Target, the sulfur carrier protein FdhD from Verrucomicrobiota: MSEERSAEYQVQRAGKLVSDRLAVEEPMQITVDGCPIAVVMRTPGHDEDLVRGFLLTEGVLRSLSLVSRIDLEQKQNHALVFLKDDAEVDYEKQQRNLYSASSCGICGKASIESIRQELPRLESGFAVRKEVLLSLPDKMRETQETFEKTGGLHAAALFTQDGELVVLREDVGRHNAIDKVIGWAAAEEIDFSHLILQVSGRVSFEVMQKSHAVGIPVISAISAPTSLAVDFAQESGQTLIGFLRPPSYNVYSGEVV

Starting design, a 63-residue minibinder: MEEVEAETDRSDLTSREVVDLVRQYIAEAGMPENVGRTLLIVLLKKFRAKHPGNVGDDDEALR

Predicted structure:
Amino acid sequence: MSEERSAEYQVQRAGKLVSDRLAVEEPMQITVDGCPIAVVMRTPGHDEDLVRGFLLTEGVLRSLSLVSRIDLEQKQNHALVFLKDDAEVDYEKQQRNLYSASSCGICGKASIESIRQELPRLESGFAVRKEVLLSLPDKMRETQETFEKTGGLHAAALFTQDGELVVLREDVGRHNAIDKVIGWAAAEEIDFSHLILQVSGRVSFEVMQKSHAVGIPVISAISAPTSLAVDFAQESGQTLIGFLRPPSYNVYSGEVV
Amino acid sequence: MEEVEAETDRSDLTSREVVDLVRQYIAEAGMPENVGRTLLIVLLKKFRAKHPGNVGDDDEALR
């Protein structure tokens, strides 16, 4: 069965009737061993990537090694995640540890310095080069041009430190596009520590959350970050670039060499 | 996230109370530990900068 990723509409543009293709937005329920975890509003396609990314970046699972399989076909608009037999016991322990007072090393600390030492800053393996950074918007655009033109899609891409495209994904939700690239890269066992995450939209706290969860050191965006995203990047040690519109960009955290 | 930022911006809080509010939010949201810890530091720094008279974690030696 073909996947409907876009829909066509007749619309008025400057008073004239034209055809426009818009991204599909549909729910997908994520279930882990029969437990409903979330409903995401996404564009169909690369749903396995989306699920894998979501599980990691939202802290549902610490590792994809716990997953036996992901079923997308048994129930429409559902992603059924099945854990490995031994992992089911380990999953329950890990879920409890996420919420337990014993995992509250945060709770027992008196000062910012103490809290920081329990979870050190992300140690970046590189400083992004200016010429690499300035090349990314065109590379993203060129890759998107090989896709069907569809209004309403956000894009996320992972690049190497030399500016080579690793993966690009699109979704109606900007955070879903990020989960898709992260999920794909994690399944491919790619090392995140030398990658650049380029996004087409604004950088919210959630962009910083998701990138930091997997250790991506450099975030670049065509548009603005929020103040919380900047503050988070400065604390986490991530490099954050906004308004990346060659020949200019703003550096909010980290450095460009 | 807007709600926890508003709750932690109150002038009637101590640093310890800010830590407690953010911990509750992190637990309810279920975010990864590295993210939650970083967010806690960020929000606590913002609180202290805005309310320098409200000393919490230096005086508290949190227990």

The binder lays its third helix across a largely helical FdhD surface. The target offers nonpolar Ile112, Ile115, Leu119, Phe205, Leu228 and Phe232, mixed with polar Glu118, His212 and Glu235, while the binder's tail reaches the target loop at Lys109 and Ala110. All structures and binding changes here are computed, and none is measured in the lab. Each mutant is compared with the parent sequence, meaning the best design up to that point.

The first mutant is M31K + D57Y. Binder Met31 grazes target Glu58 and Phe205, while binder Asp57 has no lasting contact. Our model estimates that the pair diminishes binding. No reliable pose emerges, so any explanation is tentative, but a charged lysine may suit the edge of Phe205 less well than methionine does.

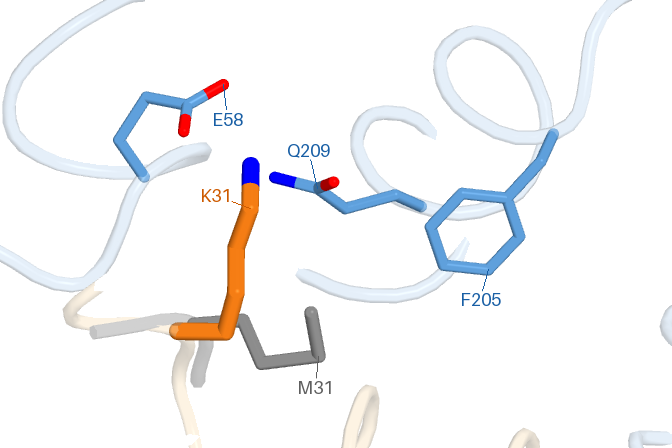
M31K overlaid on the parent pose near target Glu58, Phe205 and Gln209, with the old side chain gray, the new one orange and target residues blue. Only one of the repeated predictions is pictured each time, with dashes for its possible hydrogen bonds; the description keeps to bonds found in a majority of the models.

In E33K + V35Y + I41T, binder Glu33 only brushes target Leu119, Val35 sits against target Gln209, His212, Ala213 and Phe232, and Ile41 meets target Ile115, Arg116 and Glu235. As far as binding goes, the combination is predicted to be detrimental. The model cannot place it with confidence. Tyrosine may overfill valine's space, and threonine gives up some of isoleucine's nonpolar surface.

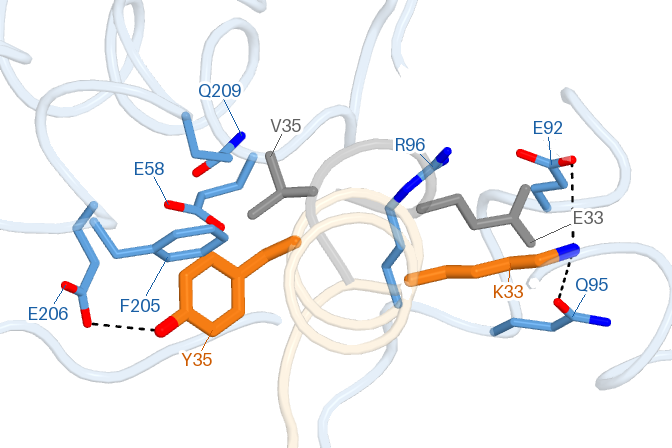
V35Y and E33K, shown with target residues including Glu58, Phe205, Glu206 and Gln209.

L43Q + A61K changes two lightly engaged binder residues: Leu43 skims target Leu228, and Ala61 skims target Ala110. Set against the parent sequence, this mutant is expected to bind more weakly. Its placement is uncertain, and such faint contacts explain little, though Leu43 might support the binder's own fold.

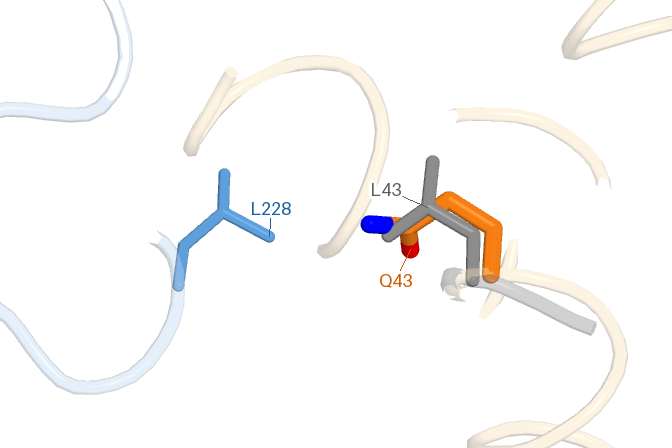
L43Q overlaid on the parent pose beside target Leu228.

Next is R37K + T38I. Binder Arg37 lies against target Leu119 and forms a salt bridge with target Glu118. Binder Thr38 hydrogen-bonds to target His212 and touches Phe232, Glu235 and Ser236. Checked in silico, the mutant looks like a large upgrade and becomes the parent sequence. Lys37 rests on target Ile115 and Leu119, while Ile38 keeps threonine's neighbors and adds Leu119. Isoleucine is branched like threonine but wholly nonpolar, so it plausibly fills the space between Leu119 and Phe232 better. The gain comes although this model lacks the salt bridge and the hydrogen bonds to His212 from binder positions 34 and 38. Neither replacement can be credited alone.

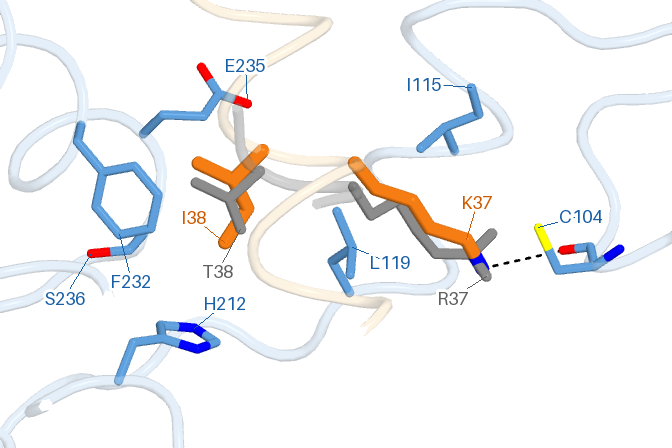
T38I and R37K among target Ile115, Leu119, His212, Phe232, Glu235 and Ser236.

In G53E + D59S, binder Gly53 has no steady partner and binder Asp59 leans on target Ser111. This mutant is predicted to bind more tightly than the parent sequence, and both replacements are carried forward. Glu53 stays uninvolved, but Ser59 makes a backbone-to-backbone hydrogen bond with target Ala110, and binder Asp58 now touches target Ser111. A small, neutral residue may let the tail settle against this loop.

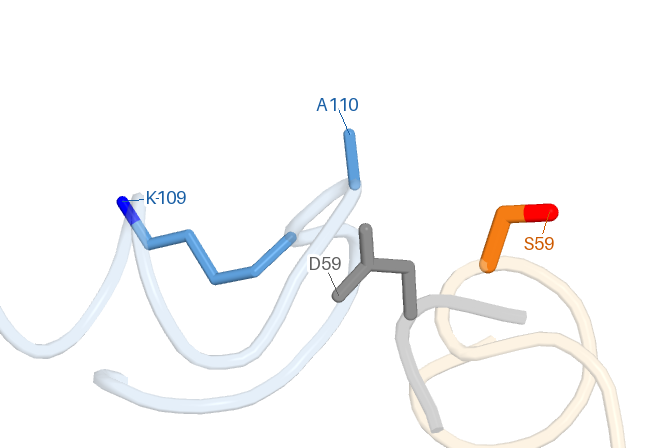
D59S beside target Lys109 and Ala110, with the earlier binder overlaid on the mutant's pose.

I26E + M31S alters binder Ile26, in marginal contact with target Ile106, and binder Met31, which now rests on target Phe205. With these replacements, the modelled interaction is severely undermined. No dependable pose is found. Both exchange a nonpolar side chain for a polar one, which could cost packing against Phe205 or within the binder.

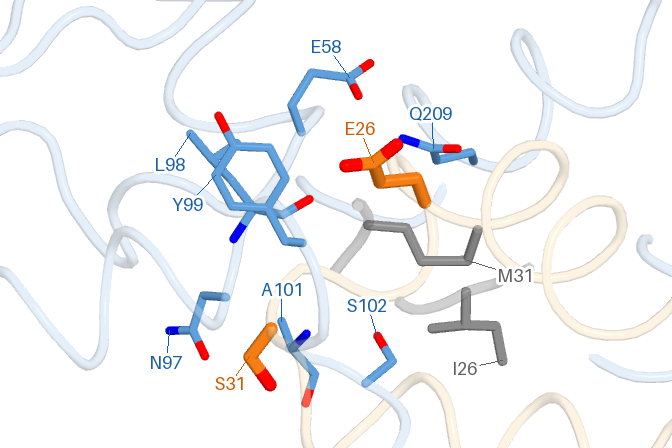
M31S and I26E overlaid on the parent pose near target Glu58, Tyr99 and Gln209.

In A29L + R48H, binder Ala29 makes no consistent contact and binder Arg48 just reaches target Ile112. Our model estimates that binding is essentially unchanged, and the parent sequence stays. Leu29 finds no partner, His48 meets target Gly108, and the pose shifts, with binder Asp58 losing its contacts to target Ser111 and Ile112. Both replaced positions seem peripheral enough to tolerate these changes.

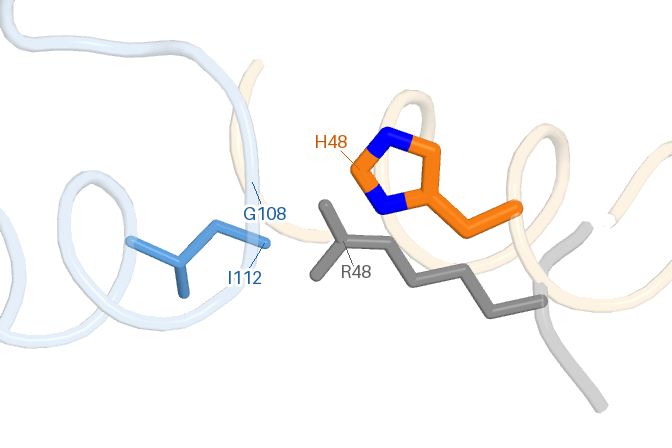
R48H with target Gly108 and Ile112.

I38T + V42F restores threonine where binder Ile38 contacts target Leu119, His212, Phe232, Glu235 and Ser236, and enlarges binder Val42, which lies against target Asp231 and Glu235. For binding, the pair is predicted to be strongly detrimental. The model settles on no trustworthy pose. This fits a preference for isoleucine at 38, but phenylalanine could also crowd the target helix.

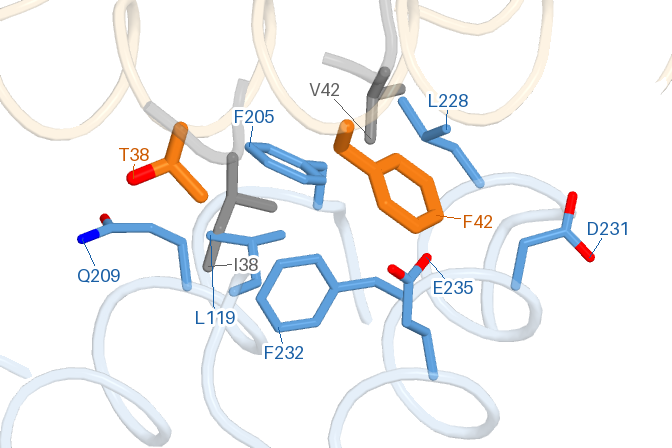
V42F and I38T with target Leu119, Leu228, Asp231, Phe232 and Glu235.

In E28D + K45I + L62Q, binder Glu28 has no stable contact, and binder Lys45 forms a salt bridge with target Glu235 while close to the like-charged Arg116. Binder Leu62 nestles against target Lys109, Ser111, Ile112 and Ile115, its backbone bonded to Gly108. Compared with the parent sequence, the mutant is expected to bind far more weakly. Its pose is unresolved. Losing the salt bridge or putting a polar amide beside two isoleucines could each be responsible.

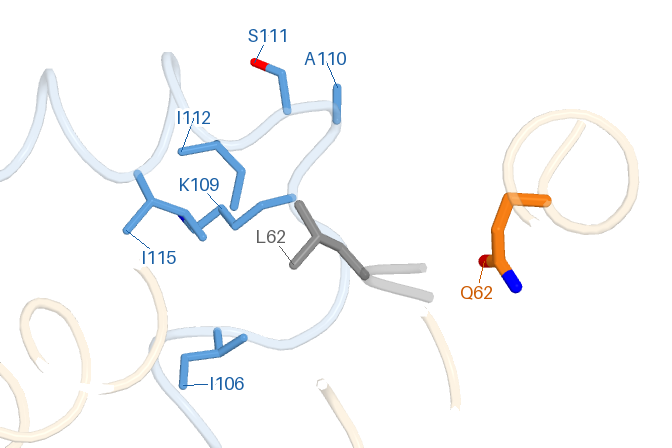
L62Q overlaid on the parent pose near target Lys109, Ser111, Ile112 and Ile115.

K37V + L39M acts on the third helix. Binder Lys37 here touches target Gly105, Ile115 and Leu119 and does pair with Glu118, while binder Leu39 rests on target Phe205 and Leu228. In silico, this looks like a large downgrade, with no convincing pose. Valine has neither lysine's reach nor its charge, and flexible methionine may fit less snugly than leucine.

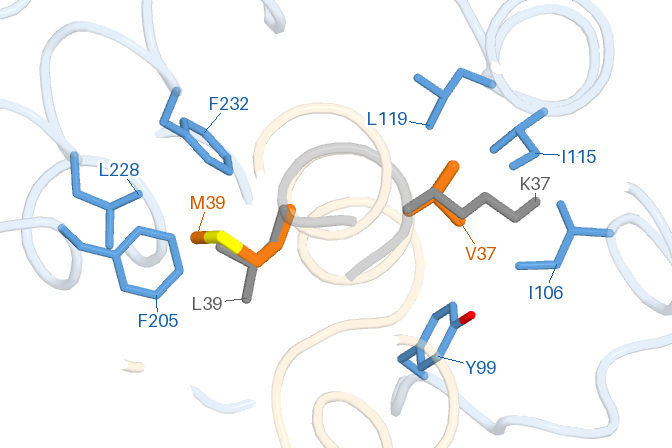
K37V and L39M with target Ile115, Leu119, Phe205 and Leu228.

In V4F + R23K + E33A, binder Val4 has no regular partner, Arg23 touches target Cys107, and Glu33 grazes target Gly105. The mutant is predicted to bind more tightly and takes over as the parent sequence. Phe4 and Ala33 make no steady contact, but Lys23 now lies against target Tyr99, as do binder Lys37 and Leu40. Binder Lys45 also reaches target Ile112, while some contacts with target Gly105, Ile106 and Ser111 disappear. Aliphatic chains gathering around the tyrosine ring may explain the gain, though no replacement is isolated.

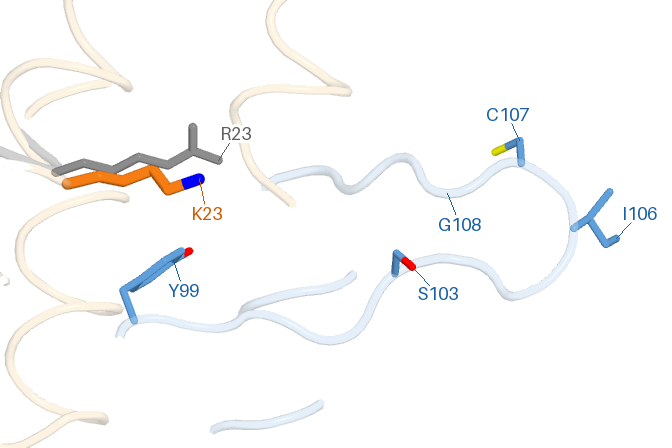
R23K near target Tyr99, Ile106 and Cys107.

A27E + R63F changes binder Ala27, barely in reach of target Asn97, and binder Arg63, which touches target Gly108 and hydrogen-bonds to its backbone. These replacements undermine the predicted interaction. Glu27 only brushes target Tyr99, whereas Phe63 spreads over target Ile106, Lys109 through Ile112, and Ile115, with a backbone bond to Gly108. However, binder Lys23, Lys37 and Leu40 all lose Tyr99, suggesting that the broader tail contact does not repay that loss.

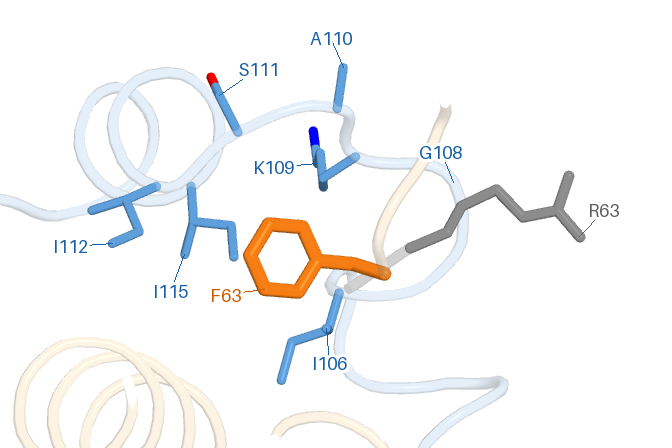
R63F with target Ile106, Gly108, Lys109, Ile112 and Ile115.

In E5R + S59N + R63E, binder Glu5 touches target Leu228, Ser59 contacts target Lys109 and bonds to the Ala110 backbone, and Arg63 bonds to target Gly108. Our model estimates sharply diminished binding. Arg5 loses contact, and Asn59 and Glu63 merely skim the target loop without those hydrogen bonds. Binder Lys23 and Leu40 also leave target Tyr99, and binder Lys45 leaves target Ile112. A loosened tail is a plausible contributor.

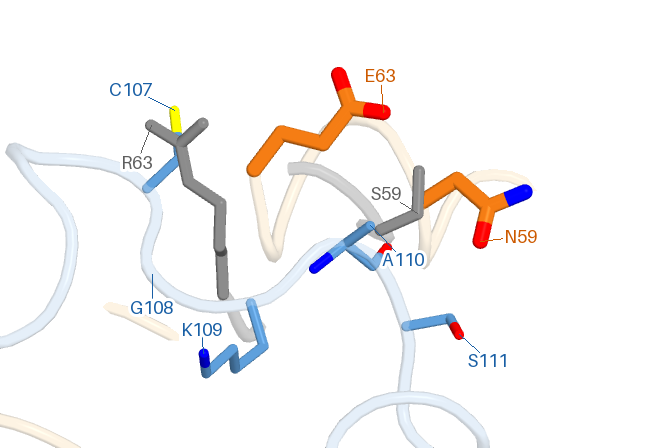
R63E and S59N beside target Gly108, Lys109, Ala110 and Ser111, with the earlier binder overlaid on the mutant's pose.

In A29K + V35I + L43Y, binder Ala29 and Leu43 lightly touch target Arg96 and Leu228, respectively, while binder Val35 fits among target Phe205, Gln209, His212 and Phe232. As for binding, the set is predicted to be highly detrimental. No pose is reliable. Every replacement adds bulk, so crowding is possible, and Lys29 may also be repelled by Arg96.

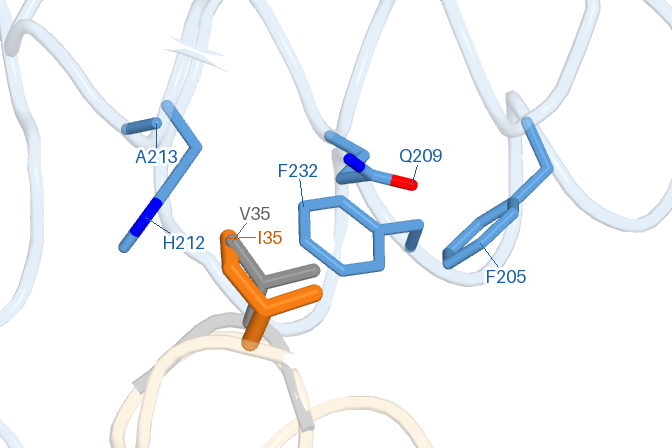
V35I among target Phe205, Gln209, His212, Ala213 and Phe232.

M1W + N34E + V35I changes binder Met1, on target Phe205 and Leu228, binder Asn34, on target Leu119, and Val35 in the same pocket as before. Relative to the parent sequence, the mutant is expected to bind much more weakly. Glu34 keeps Leu119, but Trp1 loses Phe205, Ile35 loses Phe205 and His212, and binder Pro32 leaves target Glu58 and Gly59. New hydrogen bonds to the backbone of target Tyr99 and Ala101 apparently do not compensate. The larger residues may be prying this end of the binder away.

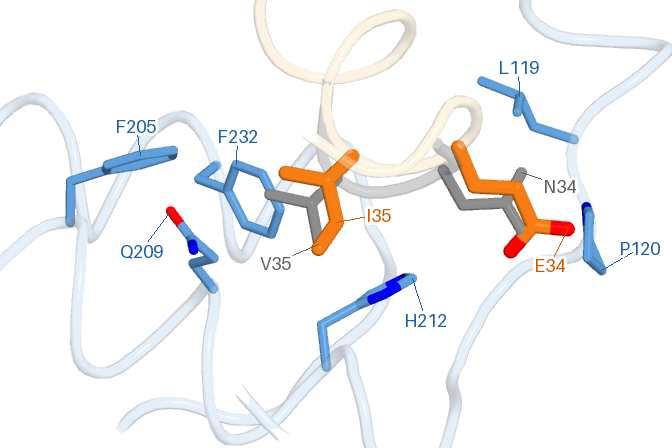
V35I and N34E with target Leu119, Phe205, Gln209, His212 and Phe232.

The best design overall carries V4F + R23K + E33A + R37K + T38I + G53E + D59S. It has a confidently modelled interface and is predicted to bind far better than the starting design.

Final sequence: MEEFEAETDRSDLTSREVVDLVKQYIAEAGMPANVGKILLIVLLKKFRAKHPENVGDDSEALR

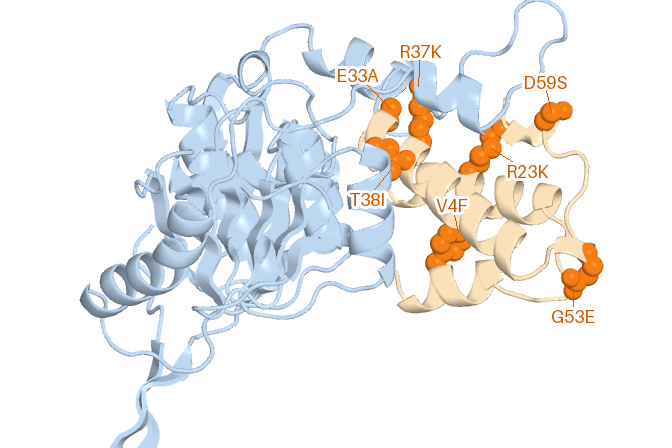
The final complex, with the target pale blue, the binder pale orange and the side chains that differ from the start as orange spheres.

For this target, the predictions favor a closely fitted, nonpolar face on the binder's third helix. That means isoleucine at 38 between target Leu119 and Phe232, leucine at 39 against Phe205 and Leu228, isoleucine at 41 by Ile112 and Ile115, and compact valines at 35 and 42. Binder Met1 and Met31 add nonpolar cover at target Phe205. Long, positive side chains suit the flanks, with binder Lys37 pairing with target Glu118 and binder Lys45 with target Glu235. Binder Lys23, Lys37 and Leu40 together engage target Tyr99. In the tail, the models favor small Ser59, nonpolar Leu62 and Arg63, with hydrogen bonds to the target backbone at Ala110, Tyr99 and Gly108, respectively.

The predictions argue against enlarging binder Val35 or Val42, making positions 31, 41 or 62 polar, replacing Leu43, removing the positive charges at 37 and 45, or trading the Tyr99 contacts for more tail packing. Since every mutant combines replacements, these preferences remain inferences about individual positions.